The target is a Fido domain-containing protein from Oscillatoriales.

Target sequence: MAIFTTFLLTFNTFVDRLIALHHQHKQRNILPEIEAAWLHHRFTQIHPFQDGNGRLARCLASLIFIQAGWFPLAVTRDDRAVYIHASEQADRGDLSWLVKLFAKKALPTLLLYRL

Starting minibinder: MSEKIEELIQQLASNSGESPLEIVKKIFQEAQKQGLSMEEFKKELQEIAEESPDKGQKMFARLLLKILD

The two are predicted to dock like this:
């Protein structure tokens, strides 16, 4: 049985839009917390699904975190108010709150062997 | 377990210079090419998350499972 085509089509269409911008950030040595916050914001702004967009945006940000050698991004219940405020500020054009939150979550995983 | 999917997850874990979004897209396309159901694909990812000796592979497999959830 094929993987669910609607999910794959929707996900890949919006990811294709973001791939070039992520590649540009990587070439410019943009800090990983800035890349992750930007990617999270752009995905939530585009809002490609009816729901689950926040979860998916956090997953995409976690891709950046793990590649940076950090633990996956964890927005906990205690972070919720700060995270919602930061997301609202990003929607108003101020990404700095989301970058600050993600920077606090940047926990190196030096015990993980990256090869 | 699909050798190709595991290889792509290894590329994702090794930070091979390709955008991680491109590699994730390739992983999903490979699962579709192989005709895996969503459940079969999740099972392969679960096996990697539980059994791989490489912590990077485990973390990315778990992340892919969250994306599919």
């Amino acid at each position: 049985m094929a993987i669910f085509t609607t999910f794959l089509l929707t996900f890949n269409t919006f990811v294709d839009r973001l791939i070039a911008l992520h590649h540009q950030h990587k070439q410019r040595n943009i800090l990983p917390e800035i890349e992750a916050a930007w990617l999270h914001h752009r995905f939530t702004q585009i809002h490609p699904f009816q729901d689950g967009n926040g979860r998916l945006a956090r997953c995409l940000a976690s891709l950046i975190f793990i590649q940076a050698g950090w633990f996956p991004l964890a927005v906990t219940r205690d972070d919720r108010a700060v995270y919602i405020h930061a997301s609202e500020q990003a929607d108003r054009g101020d990404l700095s709150w989301l970058v600050k939150l993600f920077a606090k979550k940047a926990l190196p995983t030096l015990l993980l062997y990256r090869l | 377990m699909s050798e190709k999917i595991e290889e792509l997850i290894q590329q994702l874990a090794s930070n091979s210079g390709e955008s991680p979004l491109e590699i994730v897209k390739k992983i999903f396309q490979e699962a579709q090419k192989q005709g895996l159901s969503m459940e079969e694909f999740k099972k392969e990812l679960q096996e990697i998350a539980e059994e791989s000796p490489d912590k990077g592979q485990k973390m990315f497999a778990r992340l892919l499972l969250k994306i599919l959830d």

Every structure and every change in binding described here is computed, not measured.

Q: Binder Leu63 rests on target Cys59, Ser62 and Leu63, and binder Ile67 on target Phe7, Leu56 and Cys59. What do L63T and I67M do?

A: The mutant is expected to enhance affinity and becomes the best design so far. Thr63 gives up target Ser62. Met67 trades target Phe7 for Phe11 and hydrogen-bonds to Arg55 through the backbone. Flexible methionine may fit this nonpolar patch better, though neither edit is tested alone.

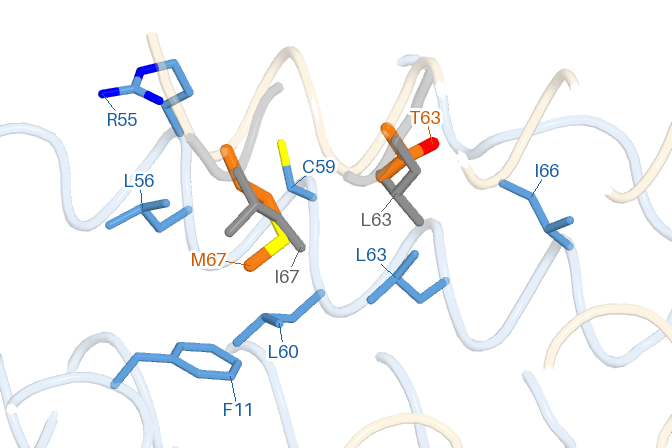
L63T and I67M near target Phe11, Leu56 and Cys59, with old side chains gray, new ones orange and target residues blue. The close-ups each come from a single predicted structure, whose polar contacts are dashed; the description keeps to bonds found in a majority of the models.

Q: Binder Val24 touches target Phe11, and binder Met59 touches target Ile66 and Pro72. How do V24K and M59L fare?

A: They are predicted to be very damaging and are dropped. The binder shifts position, leaving Lys24 without a stable partner and Leu59 only grazing target Asn12. A charge probably suits the Phe11 surface poorly.

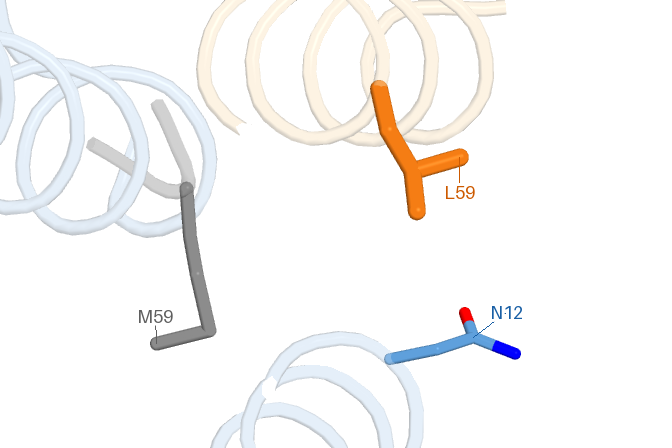
M59L and target Asn12, with the designs superimposed.

Q: What about M59F and T63M, where binder Met59 meets target Ile66 and Pro72, and binder Thr63 meets target Cys59 and Leu63?

A: A large loss of affinity is expected, so neither stays. Met63 keeps those partners, but Phe59 loses target Ile66, and binder Leu21 leaves target Val15 and Leu39. Two bulkier residues on one helix may displace the neighboring helix.

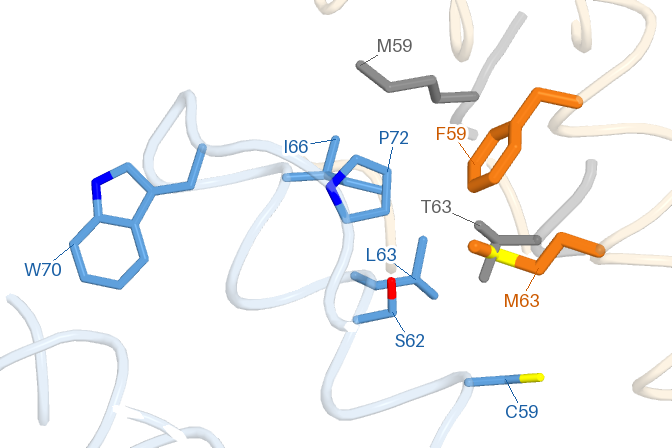
M59F and T63M beside target Cys59, Leu63 and Pro72.

Q: Binder Gln32 lies against target Leu8, and binder Thr63 against target Cys59 and Leu63. What follows from Q32N and T63R?

A: This mutant is predicted to be severely harmful and is discarded. No reliable binding arrangement emerges, plausibly because a long, charged arginine is hard to bury here.

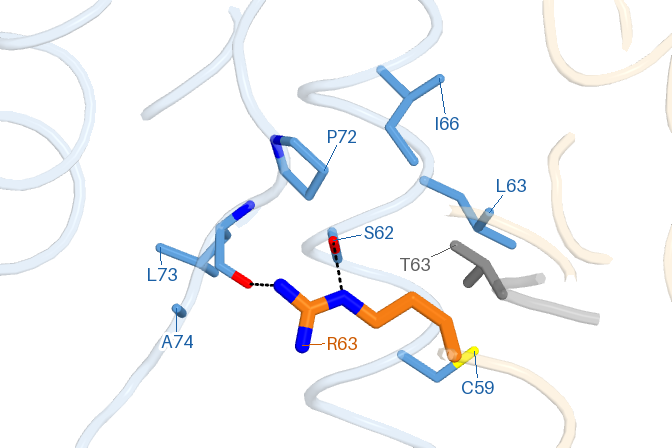
T63R near target Cys59, Ser62 and Leu63.

Q: Binder Ser37, in a loop, brushes target Phe4, while binder Phe60 covers target Leu63, Ile66 and Gln67. How do S37F and F60L perform?

A: They are expected to reduce affinity sharply and are left behind. The binder cannot be placed with confidence, so contacts cannot say which edit is responsible.

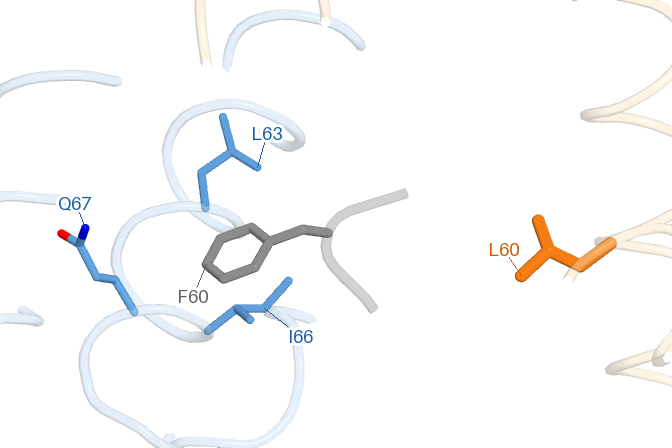
F60L by target Leu63, Ile66 and Gln67, with the designs superimposed.

Q: Binder Glu22 leans on target Ile19, and binder Lys25 touches target Val15 and forms a salt bridge with Asp16. What happens with E22D and K25V?

A: The pair is predicted to be highly damaging and is rejected. The model finds no convincing complex. Valine cannot pair with target Asp16, and both new residues favor helices less, either of which could matter.

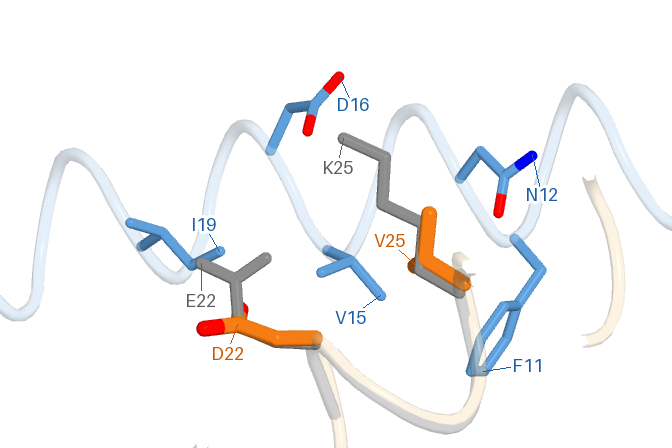
E22D and K25V near target Val15, Asp16 and Ile19, with the designs superimposed.

Q: Binder Glu18 skims target Gln67, and binder Val24 sits on target Phe11. What is the effect of E18D and V24Y?

A: Predicted affinity falls steeply, and the mutant is set aside. Its docking is uncertain, but tyrosine may be too large for the space valine fills.

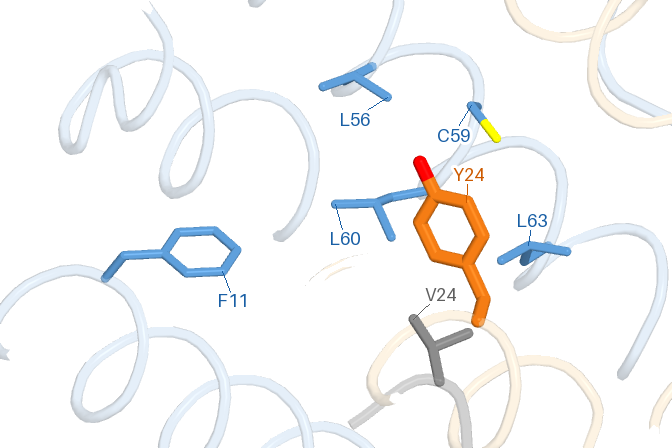
V24Y among target Phe11, Leu60 and Leu63.

Q: Binder Leu21 nestles among target Val15, Leu18, Leu39 and Leu60, and binder Phe41 meets target Phe4. Where do L21A and F41Y lead?

A: They are predicted to be very harmful and go no further. No dependable complex forms in the model. Alanine probably leaves a hydrophobic pocket unfilled, although the tyrosine hydroxyl could also carry a cost.

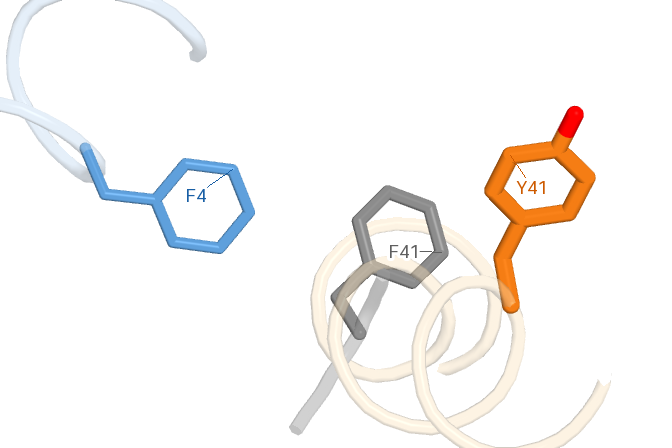
F41Y beside target Phe4, with the designs superimposed.

Q: Binder Pro20 contacts target Ile64 and Gln67, and binder Lys66 makes a backbone hydrogen bond with target Arg55. What do P20V and K66R bring?

A: This mutant is predicted to be advantageous and is now the best design so far. Val20 adds target Leu63, Arg66 keeps the hydrogen bond and adds target Cys59, and binder Glu22 forms a salt bridge with target Lys26. Fuller packing at both sites may explain the gain.

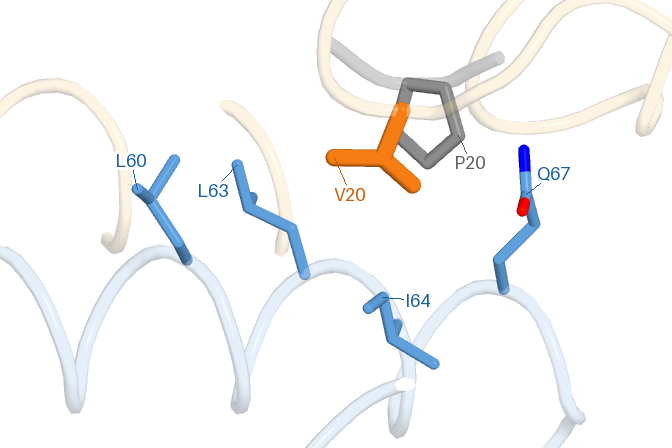
P20V near target Leu63, Ile64 and Gln67.

Q: Binder Lys25 still engages target Val15 and Asp16, and binder Phe41 target Phe4. How do K25S and F41M compare?

A: They are expected to reduce affinity and are not kept. The binder sits differently, with Ser25 lightly touching target Val15, Leu18 and Leu60, and Met41 grazing target Leu56. As with valine at 25, losing the salt bridge is a likely contributor.

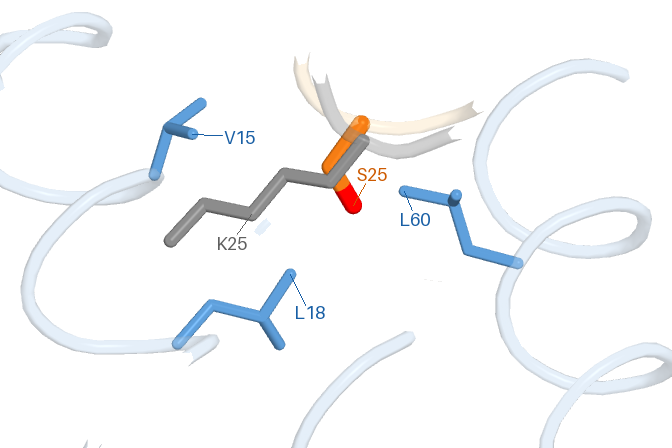
K25S with target Val15, Leu18 and Leu60, the designs superimposed.

Q: Binder Val20 fits against target Leu63, Ile64 and Gln67, while binder Lys55 has no lasting partner. What comes of V20Y and K55V?

A: The prediction is strongly damaging, and both are dropped. Val55 just reaches target Leu112. Tyr20 swaps target Leu63 for Leu39, while binder Leu21 loses target Val15, Leu39 and Leu60. The ring seems to crowd its neighbor out of the pocket.

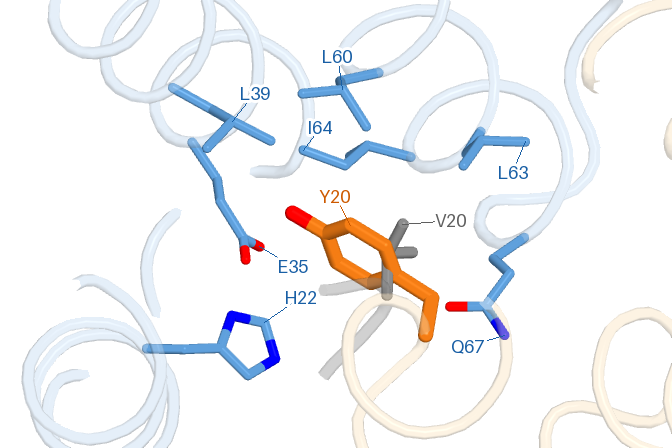
V20Y near target Leu39, Ile64 and Gln67.

Q: Binder Val20 and Phe60 share target Leu63 and Gln67, and Phe60 also touches target Ile66. What results from V20P and F60R?

A: The mutant is predicted to be harmful and is not adopted. Pro20 keeps valine's partners, but Arg60 retains only target Ile66, which binder Met59 loses. The salt bridge to target Lys26 also goes. Arginine may be unwelcome on this largely nonpolar surface, though the return to proline could contribute.

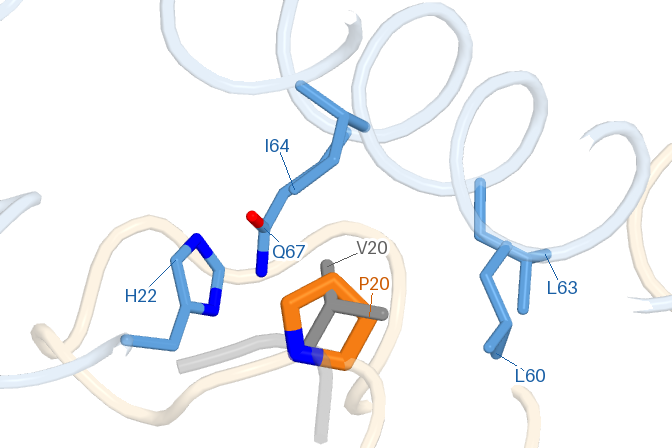
V20P beside target Leu63, Ile64 and Gln67.

Q: With binder Glu18 at the edge of target Gln67 and binder Phe41 on target Phe4, what do E18D and F41L change?

A: They are predicted to be tolerated, with no clear gain, so the best design so far stands. Leu41 still meets target Phe4, suggesting that a ring is unnecessary. Asp18 skims target Lys26 and Gln67, and binder Glu22 loses its salt bridge. This tolerance points to V24Y as the likelier problem in the earlier E18D mutant.

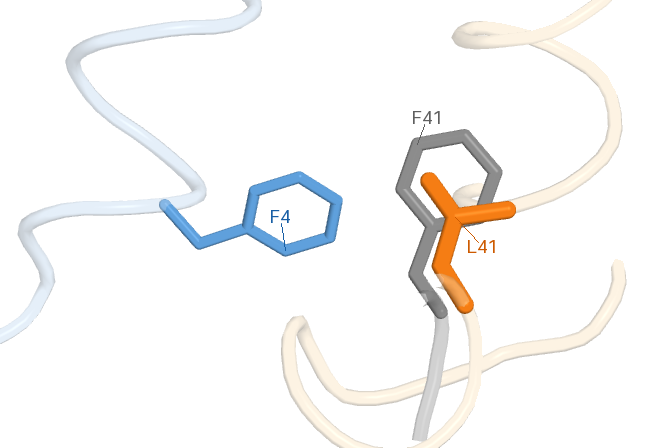
F41L against target Phe4.

Q: Binder Gln29 grazes target Asn12, and binder Gly56 grazes target Ile66. How do Q29N and G56K turn out?

A: They are predicted to be helpful and join the best design so far. Asn29 hydrogen-bonds to target Asn12, while Lys56 lies along target Ile66 and hydrogen-bonds to the backbone of Gln67. Binder Ser19 and Leu21 gain target His22. Together these contacts seem to outweigh losing the salt bridge to target Lys26.

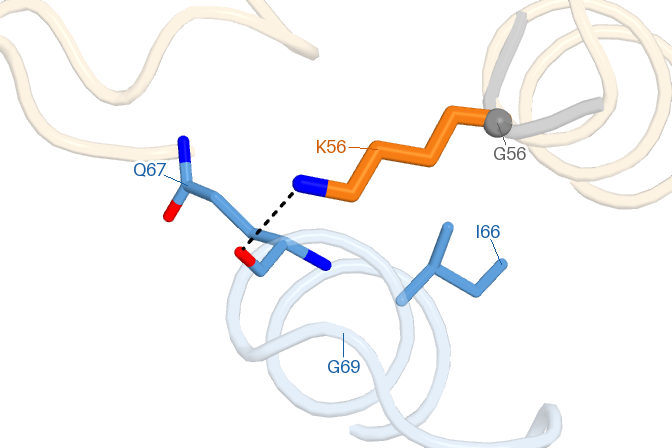
G56K near target Ile66, Gln67 and Gly69.

Q: Binder Met38 rests on target Phe4, and binder Asp69 brushes target Arg55. What do M38D and D69S do?

A: The mutant is predicted to be harmless but no better, and is not carried forward. Asp38 and Ser69 keep the same partners, perhaps because both sites are exposed enough to accept different chemistry.

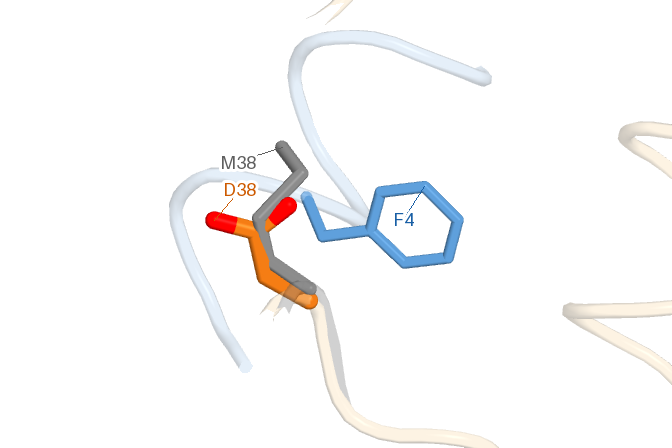
M38D beside target Phe4.

Q: Binder Gln34 has no regular target partner, and binder Phe60 spans target Leu63, Ile66 and Gln67. What happens with Q34E and F60A?

A: They are expected to enhance affinity, and both are kept. Glu34 stays out of contact, and Ala60 only brushes target Leu63 and Ile66. Binder Leu12 now reaches target Leu63, and binder Glu18 makes a backbone hydrogen bond with target Gln67. Alanine may leave room that phenylalanine, leucine and arginine do not, although Q34E could contribute.

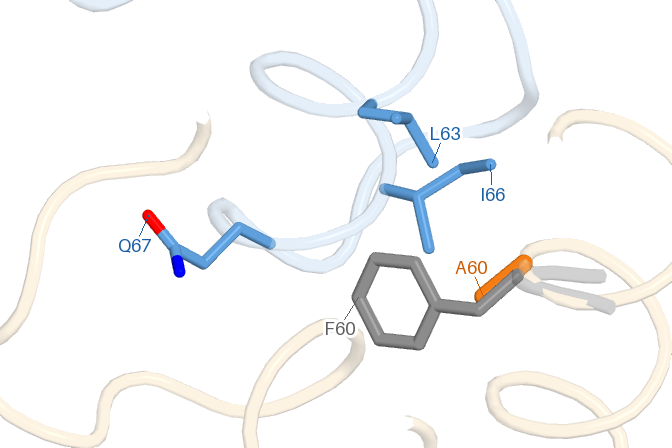
F60A near target Leu63, Ile66 and Gln67.

That mutant is the best overall, with a confidently modelled interface and far stronger predicted binding than the start. It carries P20V, Q29N, Q34E, G56K, F60A, L63T, K66R and I67M.

Final sequence: MSEKIEELIQQLASNSGESVLEIVKKIFNEAQKEGLSMEEFKKELQEIAEESPDKKQKMAARTLLRMLD

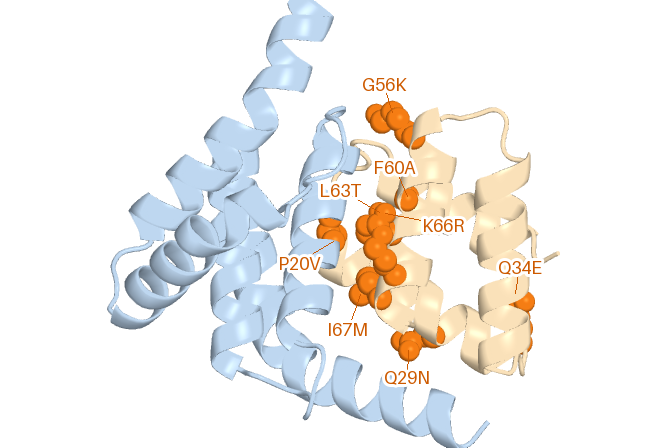
The final complex, with the target pale blue, the binder pale orange and side chains that differ from the start as orange spheres.

The predictions favor a binder that covers this target's hydrophobic helical face with closely sized side chains. Binder Leu21 fills the pocket around target Val15, Leu18, Leu39 and Leu60, flanked by compact valines at 20 and 24. Binder Phe28 and Met67 cover target Phe11, binder Met59 holds target Ile66 and Pro72, and binder position 41 accepts phenylalanine or leucine against target Phe4. Small residues are favored at binder positions 60 and 63.

Around this core, the favored polar contacts are binder Lys25 with target Asp16, binder Asn29 with target Asn12, and backbone hydrogen bonds with target Arg55 and Gln67. The predictions argue against tyrosine at binder positions 20 and 24, positive charge at 24, 60 and 63, and shortening Leu21 or Lys25. Because the edits come in pairs, each single-position preference remains an inference.